User: The target is a DUF3795 domain-containing protein from Bacillota.

Target sequence: MEKIIAACGNDCMACPRYVAHPCEKTDEQLRHTAELWMKIGYRDHIVTNEEISCRGCKPENWCRYQVVKCCQDRGITTCADCQEYPCDNMKECFQVTKSFEPKCREVCTEEEYLQLKRAFFEKEENLGRLLR

Starting antibody Fv, numbered sequentially along each chain: VH: DVQLQESGPSLVKPSQTLSLTCSVTGDSNTEDHWSWIRKFPGNRLEYMGYVNDEGRTFYNPSLKSRISITRDTSKNQYYLDLNSVTTEDTATYYCANIGEGYWGQGTLVTVSA VL: DIVLTQSPATLSVTPGNSVSLSCRASQSIDEYLHWYQQKSHESPRLLIKAASILMSGIPSRFSGSGSGTDFTLSINSVETEDFGMYFCQQVKDLPLTFGGGTKLEIK

Co-folded model of the target and the binder:
């Protein structure tokens, strides 16, 4: 299974927001994602297709953990390349991310849940594969 | 669980800027819309606007461009500035993540000379 | 702006009885409506999201129904802690808007 692993370990290939090649999405797919994000609680309302779309993480993007910026400042591509991995910041990221998984199960279909799990809830596993 | 707390002045003079801070603690990794809502005397609620994790904002047109909502992601804090206040801006101000149902306790701000 | 009209403005009830609160939208908002409870000197508490999804920690005597323009919050066997204000909120279009509220009070 092909993956696009972000610096923090997210898999952009599975992410329903990611629109960069080869993950182009139809307007209908993006509308579905916006509705799902509101039901899960990630957005306060039904956002526009442009607002729900993601073209990848950049240092200027909001991130509580500042992972892309940290990696850029250290000259590395992912946290798996960091000498301090897994640092306290990443340990917190893994723990907090896992705590949101039950919320998704409450509102997602099985297919939606498995997609979100692959995209967002396997960060540590994905980074672990890169260490090998 | 997420906890929100508003802080700022309880009394502001007309024509001044009302500035409030929302401090967020707890598991906020995936909640990314941070809103300001106010409740006027008489129980009318008004949605003021939000800022999200990509830095996008929305401001209710009813506020006539007097509003600014900003954030400091390193401090996990969100800010409301409301310019040129009048006595009609007297209200209890809340910060909230509406999608998850987290609301601060609210802070009463009185605009009076 | 989408206008939400709540009725009745005040509802007097004896504890143990069941009640229904109405919220009507000026245009279709599909199922994108939230219900809140607000007691005196407290912040709003989210009870129901997206018309019918009961929030964790909210007693099962609360339920929500409806879609389009007509929405109902039901409380089966009202308890004394349920008295207070109830607000609906639409979350389909910006600016988000709230209903005027229904006061639930002891008869």
């Amino acid at each position: 299974m092909e993956k696009i692993i972000a610096a923090c370990g997210n898999d952009c290939m599975a992410c329903p927001r990611y629109v960069a090649h080869p993950c182009e999405k139809t307007d209908e797919q993006l509308r579905h994602t916006a509705e799902l994000w509101m039901k899960i609680g990630y957005r306060d309302h039904i956002v526009t297709n442009e607002e729900i779309s993601c073209r990848g993480c950049k240092p200027e993007n909001w991130c509580r953990y500042q992972v892309v910026k940290c990696c850029q400042d250290r000259g590395i591509t992912t946290c798996a390349d960091c000498q301090e991995y897994p640092c306290d910041n990443m340990k917190e990221c893994f723990q907090v991310t896992k705590s949101f998984e039950p919320k998704c199960r409450e509102v997602c279909t099985e297919e939606e849940y498995l997609q979100l799990k692959r995209a967002f809830f396997e960060k540590e596993e994905n980074l672990g594969r890169l260490l090998r | 669980d997420v906890q929100l707390q508003e802080s700022g002045p309880s009394l502001v003079k007309p024509s001044q800027t009302l500035s409030l801070t929302c401090s967020v603690t707890g598991d906020s990794n995936t909640e990314d819309h941070w809103s300001w809502i106010r409740k006027f005397p008489g129980n009318r609620l008004e949605y003021m606007g939000y800022v999200n994790d990509e830095g996008r904002t929305f401001y209710n047109p009813s506020l006539k461009s007097r509003i600014s909502i900003t954030r400091d992601t390193s401090k996990n804090q969100y800010y409301l500035d409301l310019n040129s206040v009048t006595t009609e801006d007297t209200a209890t101000y809340y910060c909230a993540n509406i999608g998850e149902g987290y609301w601060g306790q609210g802070t009463l701000v009185t605009v009076s000379a | 702006d989408i206008v939400l009209t709540q009725s009745p403005a005040t509802l007097s009830v004896t504890p143990g009885n069941s009640v229904s609160l109405s919220c009507r939208a000026s245009q279709s908002i599909d199922e994108y409506l939230h219900w809140y409870q607000q007691k005196s000197h407290e912040s709003p508490r989210l009870l129901i999201k997206a018309a019918s999804i009961l929030m964790s920690g909210i007693p099962s005597r609360f339920s929500g129904s409806g879609s389009g323009t007509d929405f109902t919050l039901s409380i089966n066997s009202v308890e004394t802690e349920d008295f207070g204000m109830y607000f609906c909120q639409q979350v389909k279009d910006l600016p988000l808007t709230f209903g005027g509220g229904t006061k639930l009070e002891i008869k």

Every structure and binding effect discussed here is predicted by computation, not measured.

Characterise the predicted binding outcome of heavy N29Y/E54F/R56F with light Y32F.

Model: Greatly impaired binding is predicted, with no reliable pose. In the template, heavy Asn29 rests on target Phe100, heavy Glu54 pairs with target Arg17, and heavy Arg56 lies against target Glu51. Light Tyr32 hydrogen-bonds to target Glu35, which phenylalanine cannot do. No single change can be blamed.

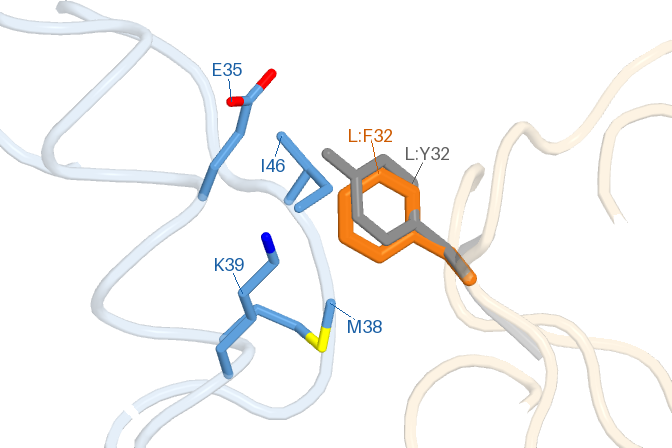
Light Y32F overlaid on the template's pose near target Glu35, Met38 and Ile46, with the old side chain gray, the new one orange and target residues blue. Only one of the repeated predictions is pictured each time, with dashes for its possible hydrogen bonds; some don't hold up in repeat predictions, and the text doesn't count them.

User: Is predicted binding gained or reduced with heavy Y50W/D53A/R56M/E100Q?

Model: Sharply reduced, and the pose becomes uncertain. Heavy Tyr50 and Arg56 normally meet target Glu51, heavy Asp53 touches target Trp62, and heavy Glu100 forms a salt bridge with target Lys103. Removing three charges and a hydroxyl together may cost too many polar interactions.

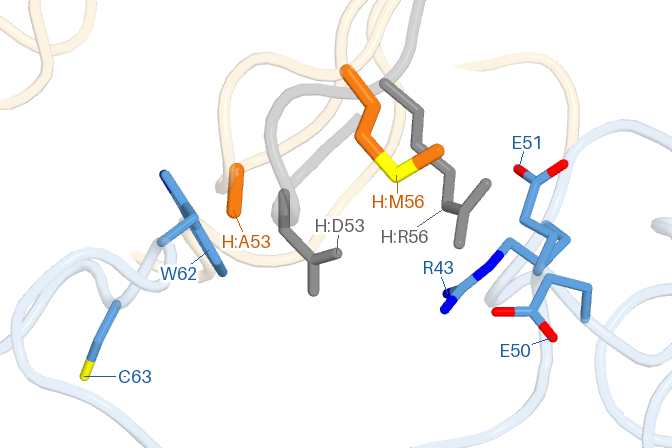
Heavy R56M and D53A overlaid on the template's pose near target Glu51 and Trp62.

User: Say what heavy G99D/E100W is expected to do to the interaction with the target.

Model: It loosens the modelled interaction severely, leaving no dependable pose. Both positions are in CDR-H3, where the Gly99 backbone hydrogen-bonds to target Asp44. Aspartate could repel that acid, while tryptophan adds bulk beside target Gly41 and cannot keep the salt bridge to target Lys103.

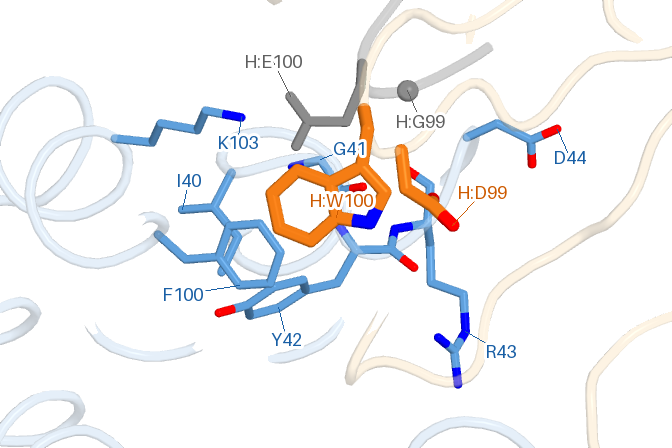
Heavy G99D and E100W beside target Gly41, Asp44 and Lys103.

User: What's the predicted effect of heavy E54F on binding?

Model: Neutral. This CDR-H2 position trades its salt bridge with target Arg17 for packing against target Asn61 and Trp62, while heavy Arg56 loses contact with target Glu51. The salt bridge appears replaceable, and this change alone doesn't explain the first mutant's result. The template stays.

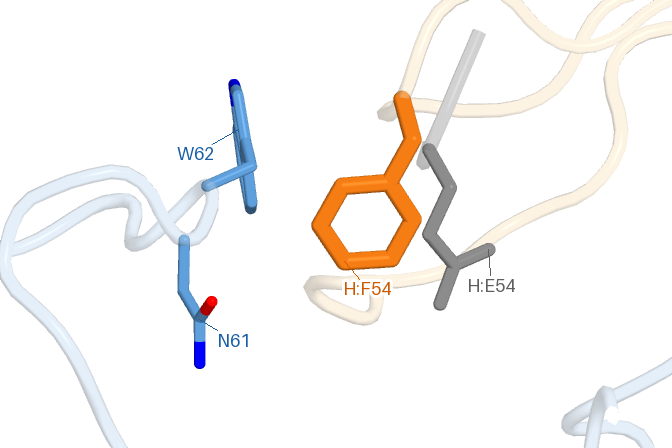
Heavy E54F near target Asn61 and Trp62, with the template overlaid on the mutant's pose.

User: Characterise the expected outcome of heavy Y50L/N97K with light Y32A/L96F.

Model: Predicted binding is badly impaired, and no trustworthy pose emerges. Alanine removes the ring that light Tyr32 lays against target Glu35, Met38 and Ile46. Heavy Tyr50 and light Leu96 both contact target His45, while heavy Asn97 only grazes target Gly41 and Asp44. Several neighbouring contacts are at stake together.

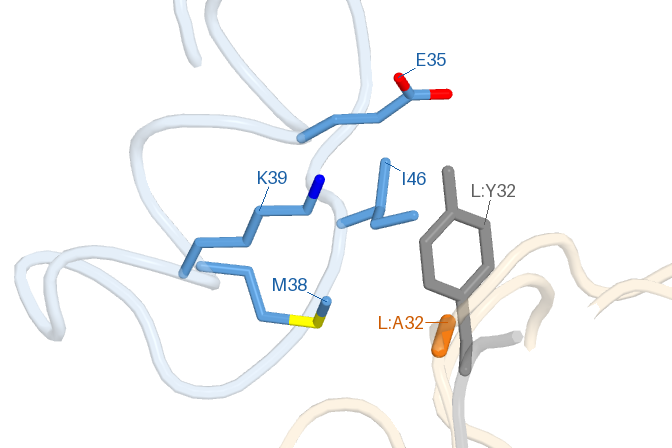
Light Y32A facing target Glu35, Met38 and Ile46.

User: Is modelled binding gained or reduced with heavy G26L/T30I/E100T and light L96F?

Model: Greatly reduced, with the pose unresolved. In CDR-H1, the Gly26 backbone bonds to target Arg64, and Thr30 touches target Tyr42 and Phe100. Leucine might restrict that backbone, heavy Thr100 cannot form a salt bridge, and light Phe96 might crowd target His45. These possibilities can't be separated.

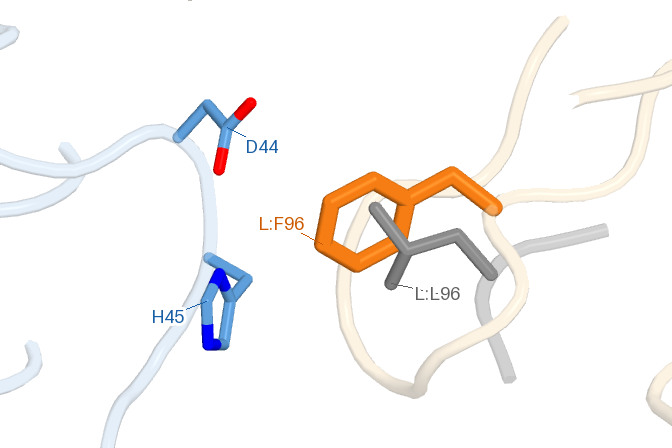
Light L96F beside target Asp44 and His45.

User: Say what light I53W/V91Y does to the predicted interaction.

Model: It loosens it drastically, and the antibody has no convincing placement. Light Ile53, in CDR-L2, touches target Val107. Light Val91, in CDR-L3, sits against target Met38 and makes a backbone hydrogen bond with target Ile46. One or both sites may lack room for a large ring.

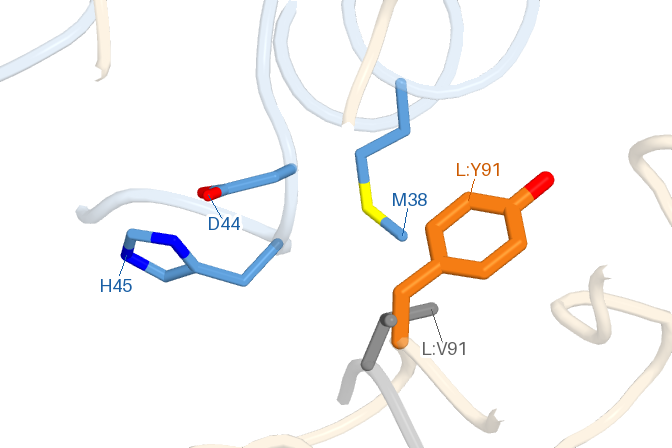
Light V91Y near target Met38, Asp44 and His45.

User: What's the predicted effect of heavy Y50F/D53R/G99V with light V91F?

Model: Negative, strongly so, with no reliable pose. Heavy Tyr50 loses the hydroxyl that bonds to target Glu51, and heavy Arg53 brings positive charge near target Arg43 and Arg64. Heavy Val99 and light Phe91 add bulk where the template's backbone bonds to target Asp44 and Ile46. Any of these could contribute.

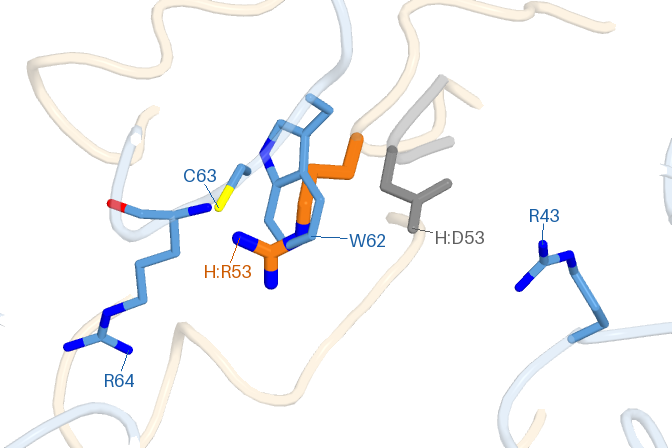
Heavy D53R overlaid on the template's pose near target Arg43, Trp62 and Arg64.

User: Characterise the computed binding outcome of heavy N29E/D53E/G99S with light E31I.

Model: Impaired binding is predicted. Heavy Glu29 and Glu53 gain salt bridges to target Lys103 and Arg43 respectively, and heavy Ser99 adds hydrogen bonds to target Gly41, Arg43 and Asp44. But light position 31 gives up its salt bridge to target Lys39, heavy position 53 its backbone bond to target Trp62, and heavy Asp27 its contact with target Val96. New polar contacts don't guarantee a better design.

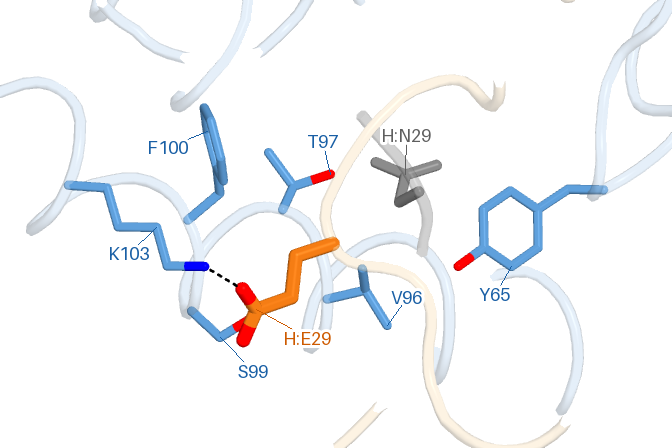
Heavy N29E beside target Phe100 and Lys103.

User: Is predicted binding gained or reduced with heavy E100N?

Model: Gained, and this mutant becomes the template. Asparagine replaces the salt bridge to target Lys103 with a hydrogen bond, and also bonds to the backbone of target Gly41. Heavy Ser28 and Tyr102 pick up bonds to target Arg64 and Lys103 respectively. An uncharged side chain may sit more comfortably against this loop than an acid.

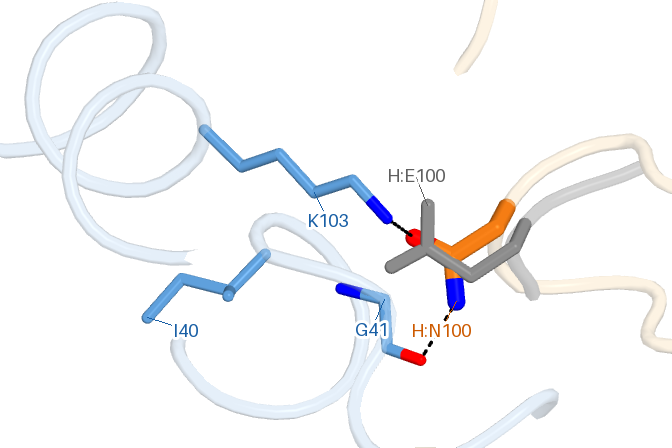
Heavy E100N beside target Ile40, Gly41 and Lys103.

User: Say what heavy S28E/Y102H does to the modelled interaction.

Model: Nothing notable; the predicted interaction holds. Heavy position 28 swaps its backbone bond to target Arg64 for packing on target Phe100 and a salt bridge to Lys103. Heavy His102 drops the tyrosine's bond to that lysine. Gains and losses may cancel, and neither change is kept.

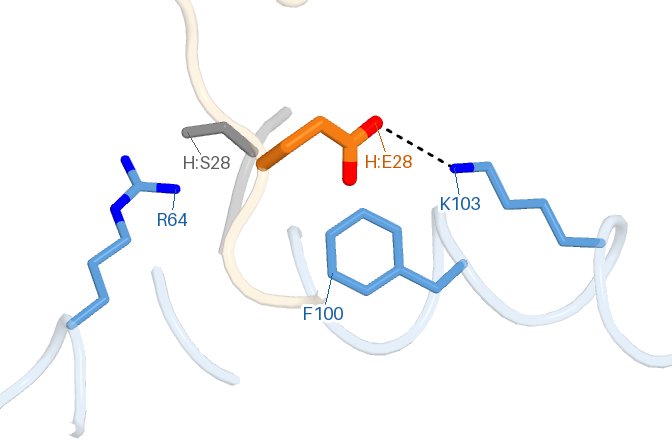
Heavy S28E among target Arg64, Phe100 and Lys103.

User: What's the expected effect of heavy N100L on binding?

Model: Neutral. Leucine gives up asparagine's hydrogen bonds but packs against target Gly41 and Phe100. Heavy Gly26 takes over from Ser28 in bonding to target Arg64, and heavy Asp53 regains a backbone bond to target Trp62. Shedding the charge may therefore matter more than asparagine's particular bonds. The template keeps asparagine.

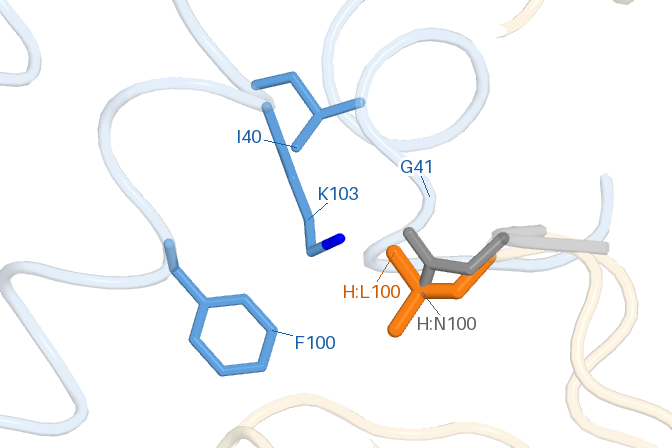
Heavy N100L beside target Gly41, Phe100 and Lys103.

User: Characterise the predicted outcome of heavy D27S/Y50F/G99D with light K92R.

Model: Severely impaired binding is predicted, without a dependable pose. In the template, heavy Asp27 touches target Val96, heavy Tyr50 touches target His45, and light Lys92 just brushes target Ile46. Heavy Asp99 again puts an acid near target Asp44, making it a suspect, though it is not tested alone.

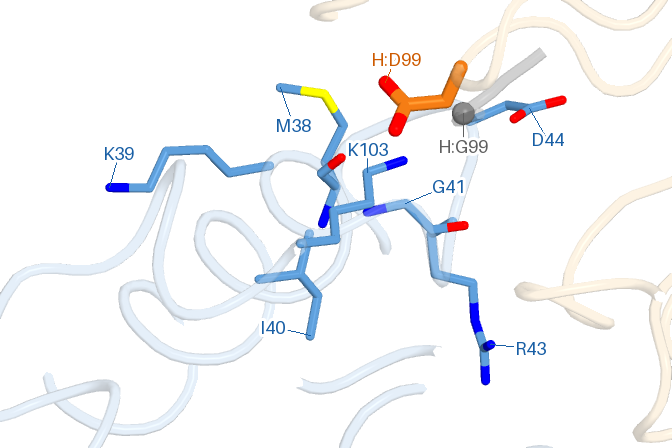
Heavy G99D near target Gly41, Arg43 and Asp44.

User: Is computed binding gained or reduced with heavy E31L/E54D?

Model: Gained, and both changes enter the template. The shorter heavy Asp54 settles against target Trp62, which glutamate only grazed. Heavy Leu31 skims target Arg64, where glutamate had no steady contact. Heavy Asn29 gains a bond to target Glu92, while heavy Ser28 and Tyr102 lose theirs to the target. These modest shifts don't clearly explain the gain.

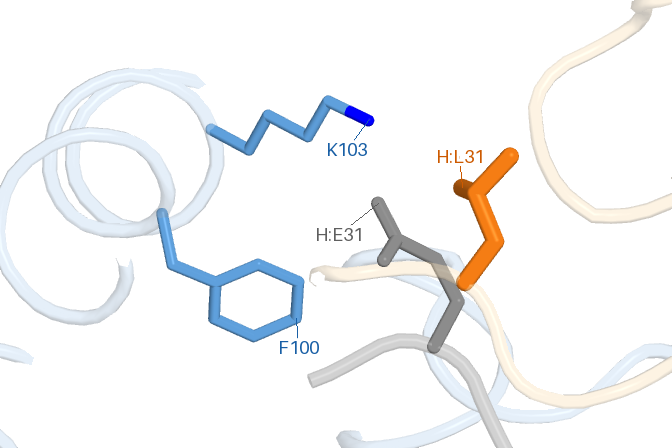
Heavy E31L near target Phe100 and Lys103.

User: Say what heavy L31F is expected to do to the interaction.

Model: Nothing notable; the modelled interaction holds. Phenylalanine packs against target Phe100, whereas leucine had only a glancing contact with target Arg64. The extra aromatic contact brings no clear benefit, suggesting a tolerant position. Leucine stays.

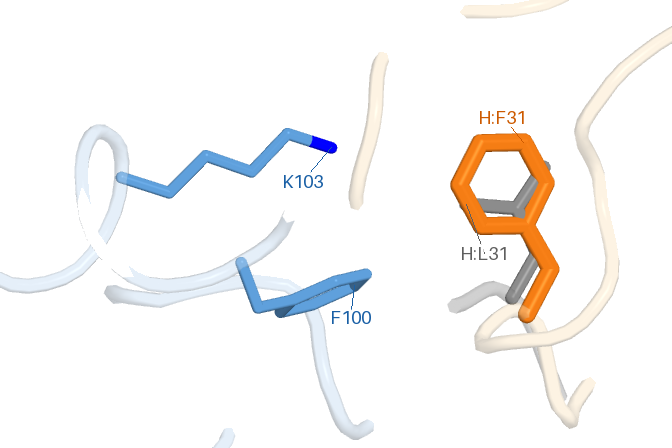
Heavy L31F with target Phe100 and Lys103.

User: What's the predicted effect of heavy T30Y/L31E/D53N with light D93Q?

Model: Positive, making this the new template. Where heavy Thr30 touched only target Phe100, tyrosine spans target Tyr42, Val96, Thr97 and Phe100. Heavy Asn53 stays against target Trp62 but loses a salt bridge to Arg64, and heavy Asp54 now bonds to that tryptophan's backbone. Heavy Asp32 and His33 gain packing on target Arg43 and His45 respectively. The restored heavy Glu31 hardly touches the target, and light Gln93 makes no steady contact. A ring covering a largely hydrophobic patch is a plausible cause, but no mutant isolates it.

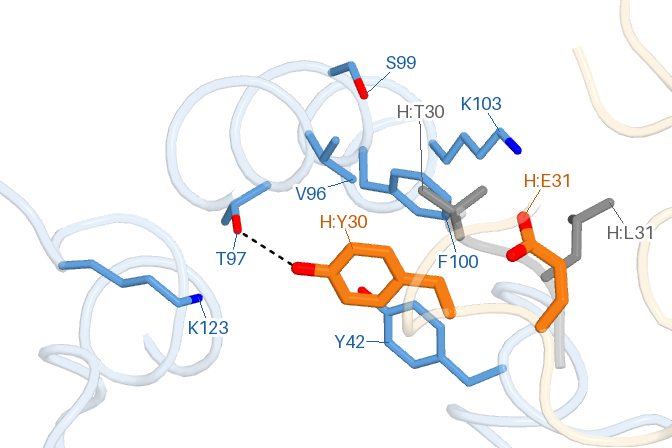
Heavy T30Y and L31E near target Tyr42, Val96, Thr97 and Phe100.

User: Characterise the predicted binding outcome of heavy D32K/Y102P.

Model: Impaired binding is predicted, so the template stands. Heavy Lys32 loses aspartate's salt bridge and packing with target Arg43 and only brushes target Tyr42. Heavy His33 also loses contact with target His45. Charge reversal beside an arginine is a likely cause, although proline, replacing a tyrosine that grazed target Lys103, could also distort CDR-H3.

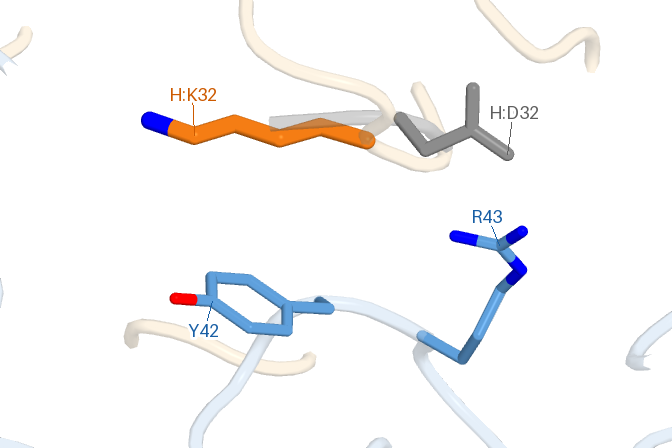
Heavy D32K beside target Tyr42 and Arg43.

User: Which design is best overall?

Model: The one carrying heavy T30Y/D53N/E54D/E100N and light D93Q. It is predicted to bind far better than the start, with a confidently modelled interface.

Its sequence: VH: DVQLQESGPSLVKPSQTLSLTCSVTGDSNYEDHWSWIRKFPGNRLEYMGYVNNDGRTFYNPSLKSRISITRDTSKNQYYLDLNSVTTEDTATYYCANIGNGYWGQGTLVTVSA VL: DIVLTQSPATLSVTPGNSVSLSCRASQSIDEYLHWYQQKSHESPRLLIKAASILMSGIPSRFSGSGSGTDFTLSINSVETEDFGMYFCQQVKQLPLTFGGGTKLEIK

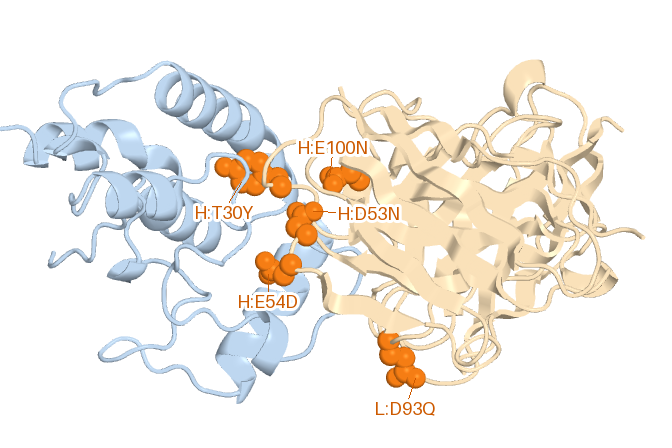
The final complex, with the target pale blue, the antibody pale orange and side chains that differ from the start as orange spheres.

User: What does this target want from a binder?

Model: The predictions favor a close fit around the target loop from Gly41 to Ile46. Heavy Asp32 supplies an acid for target Arg43, and heavy His33, Ile98 and Gly99 hydrogen-bond to target Asp44. Heavy Tyr50 and the aliphatic light Val91, Leu94 and Leu96 surround target His45. Heavy position 100 does best uncharged, with asparagine the one change shown to help alone and leucine about equal.

Around that core, they favor an aromatic heavy Tyr30 on the target's Tyr42, Val96 and Phe100 patch, small polar residues at heavy 53 and 54 beside target Trp62, and light Tyr32 against target Glu35 and Met38. Heavy Asp27, heavy Arg56 and light Glu31 complement the charges of target Arg64, Glu51 and Lys39 respectively.

They argue against a positive charge at heavy 32, replacing heavy Gly99, heavy Tyr50 or light Tyr32, and large rings at light 91 or 96. These cautions are tentative, since each comes from mutants with several changes.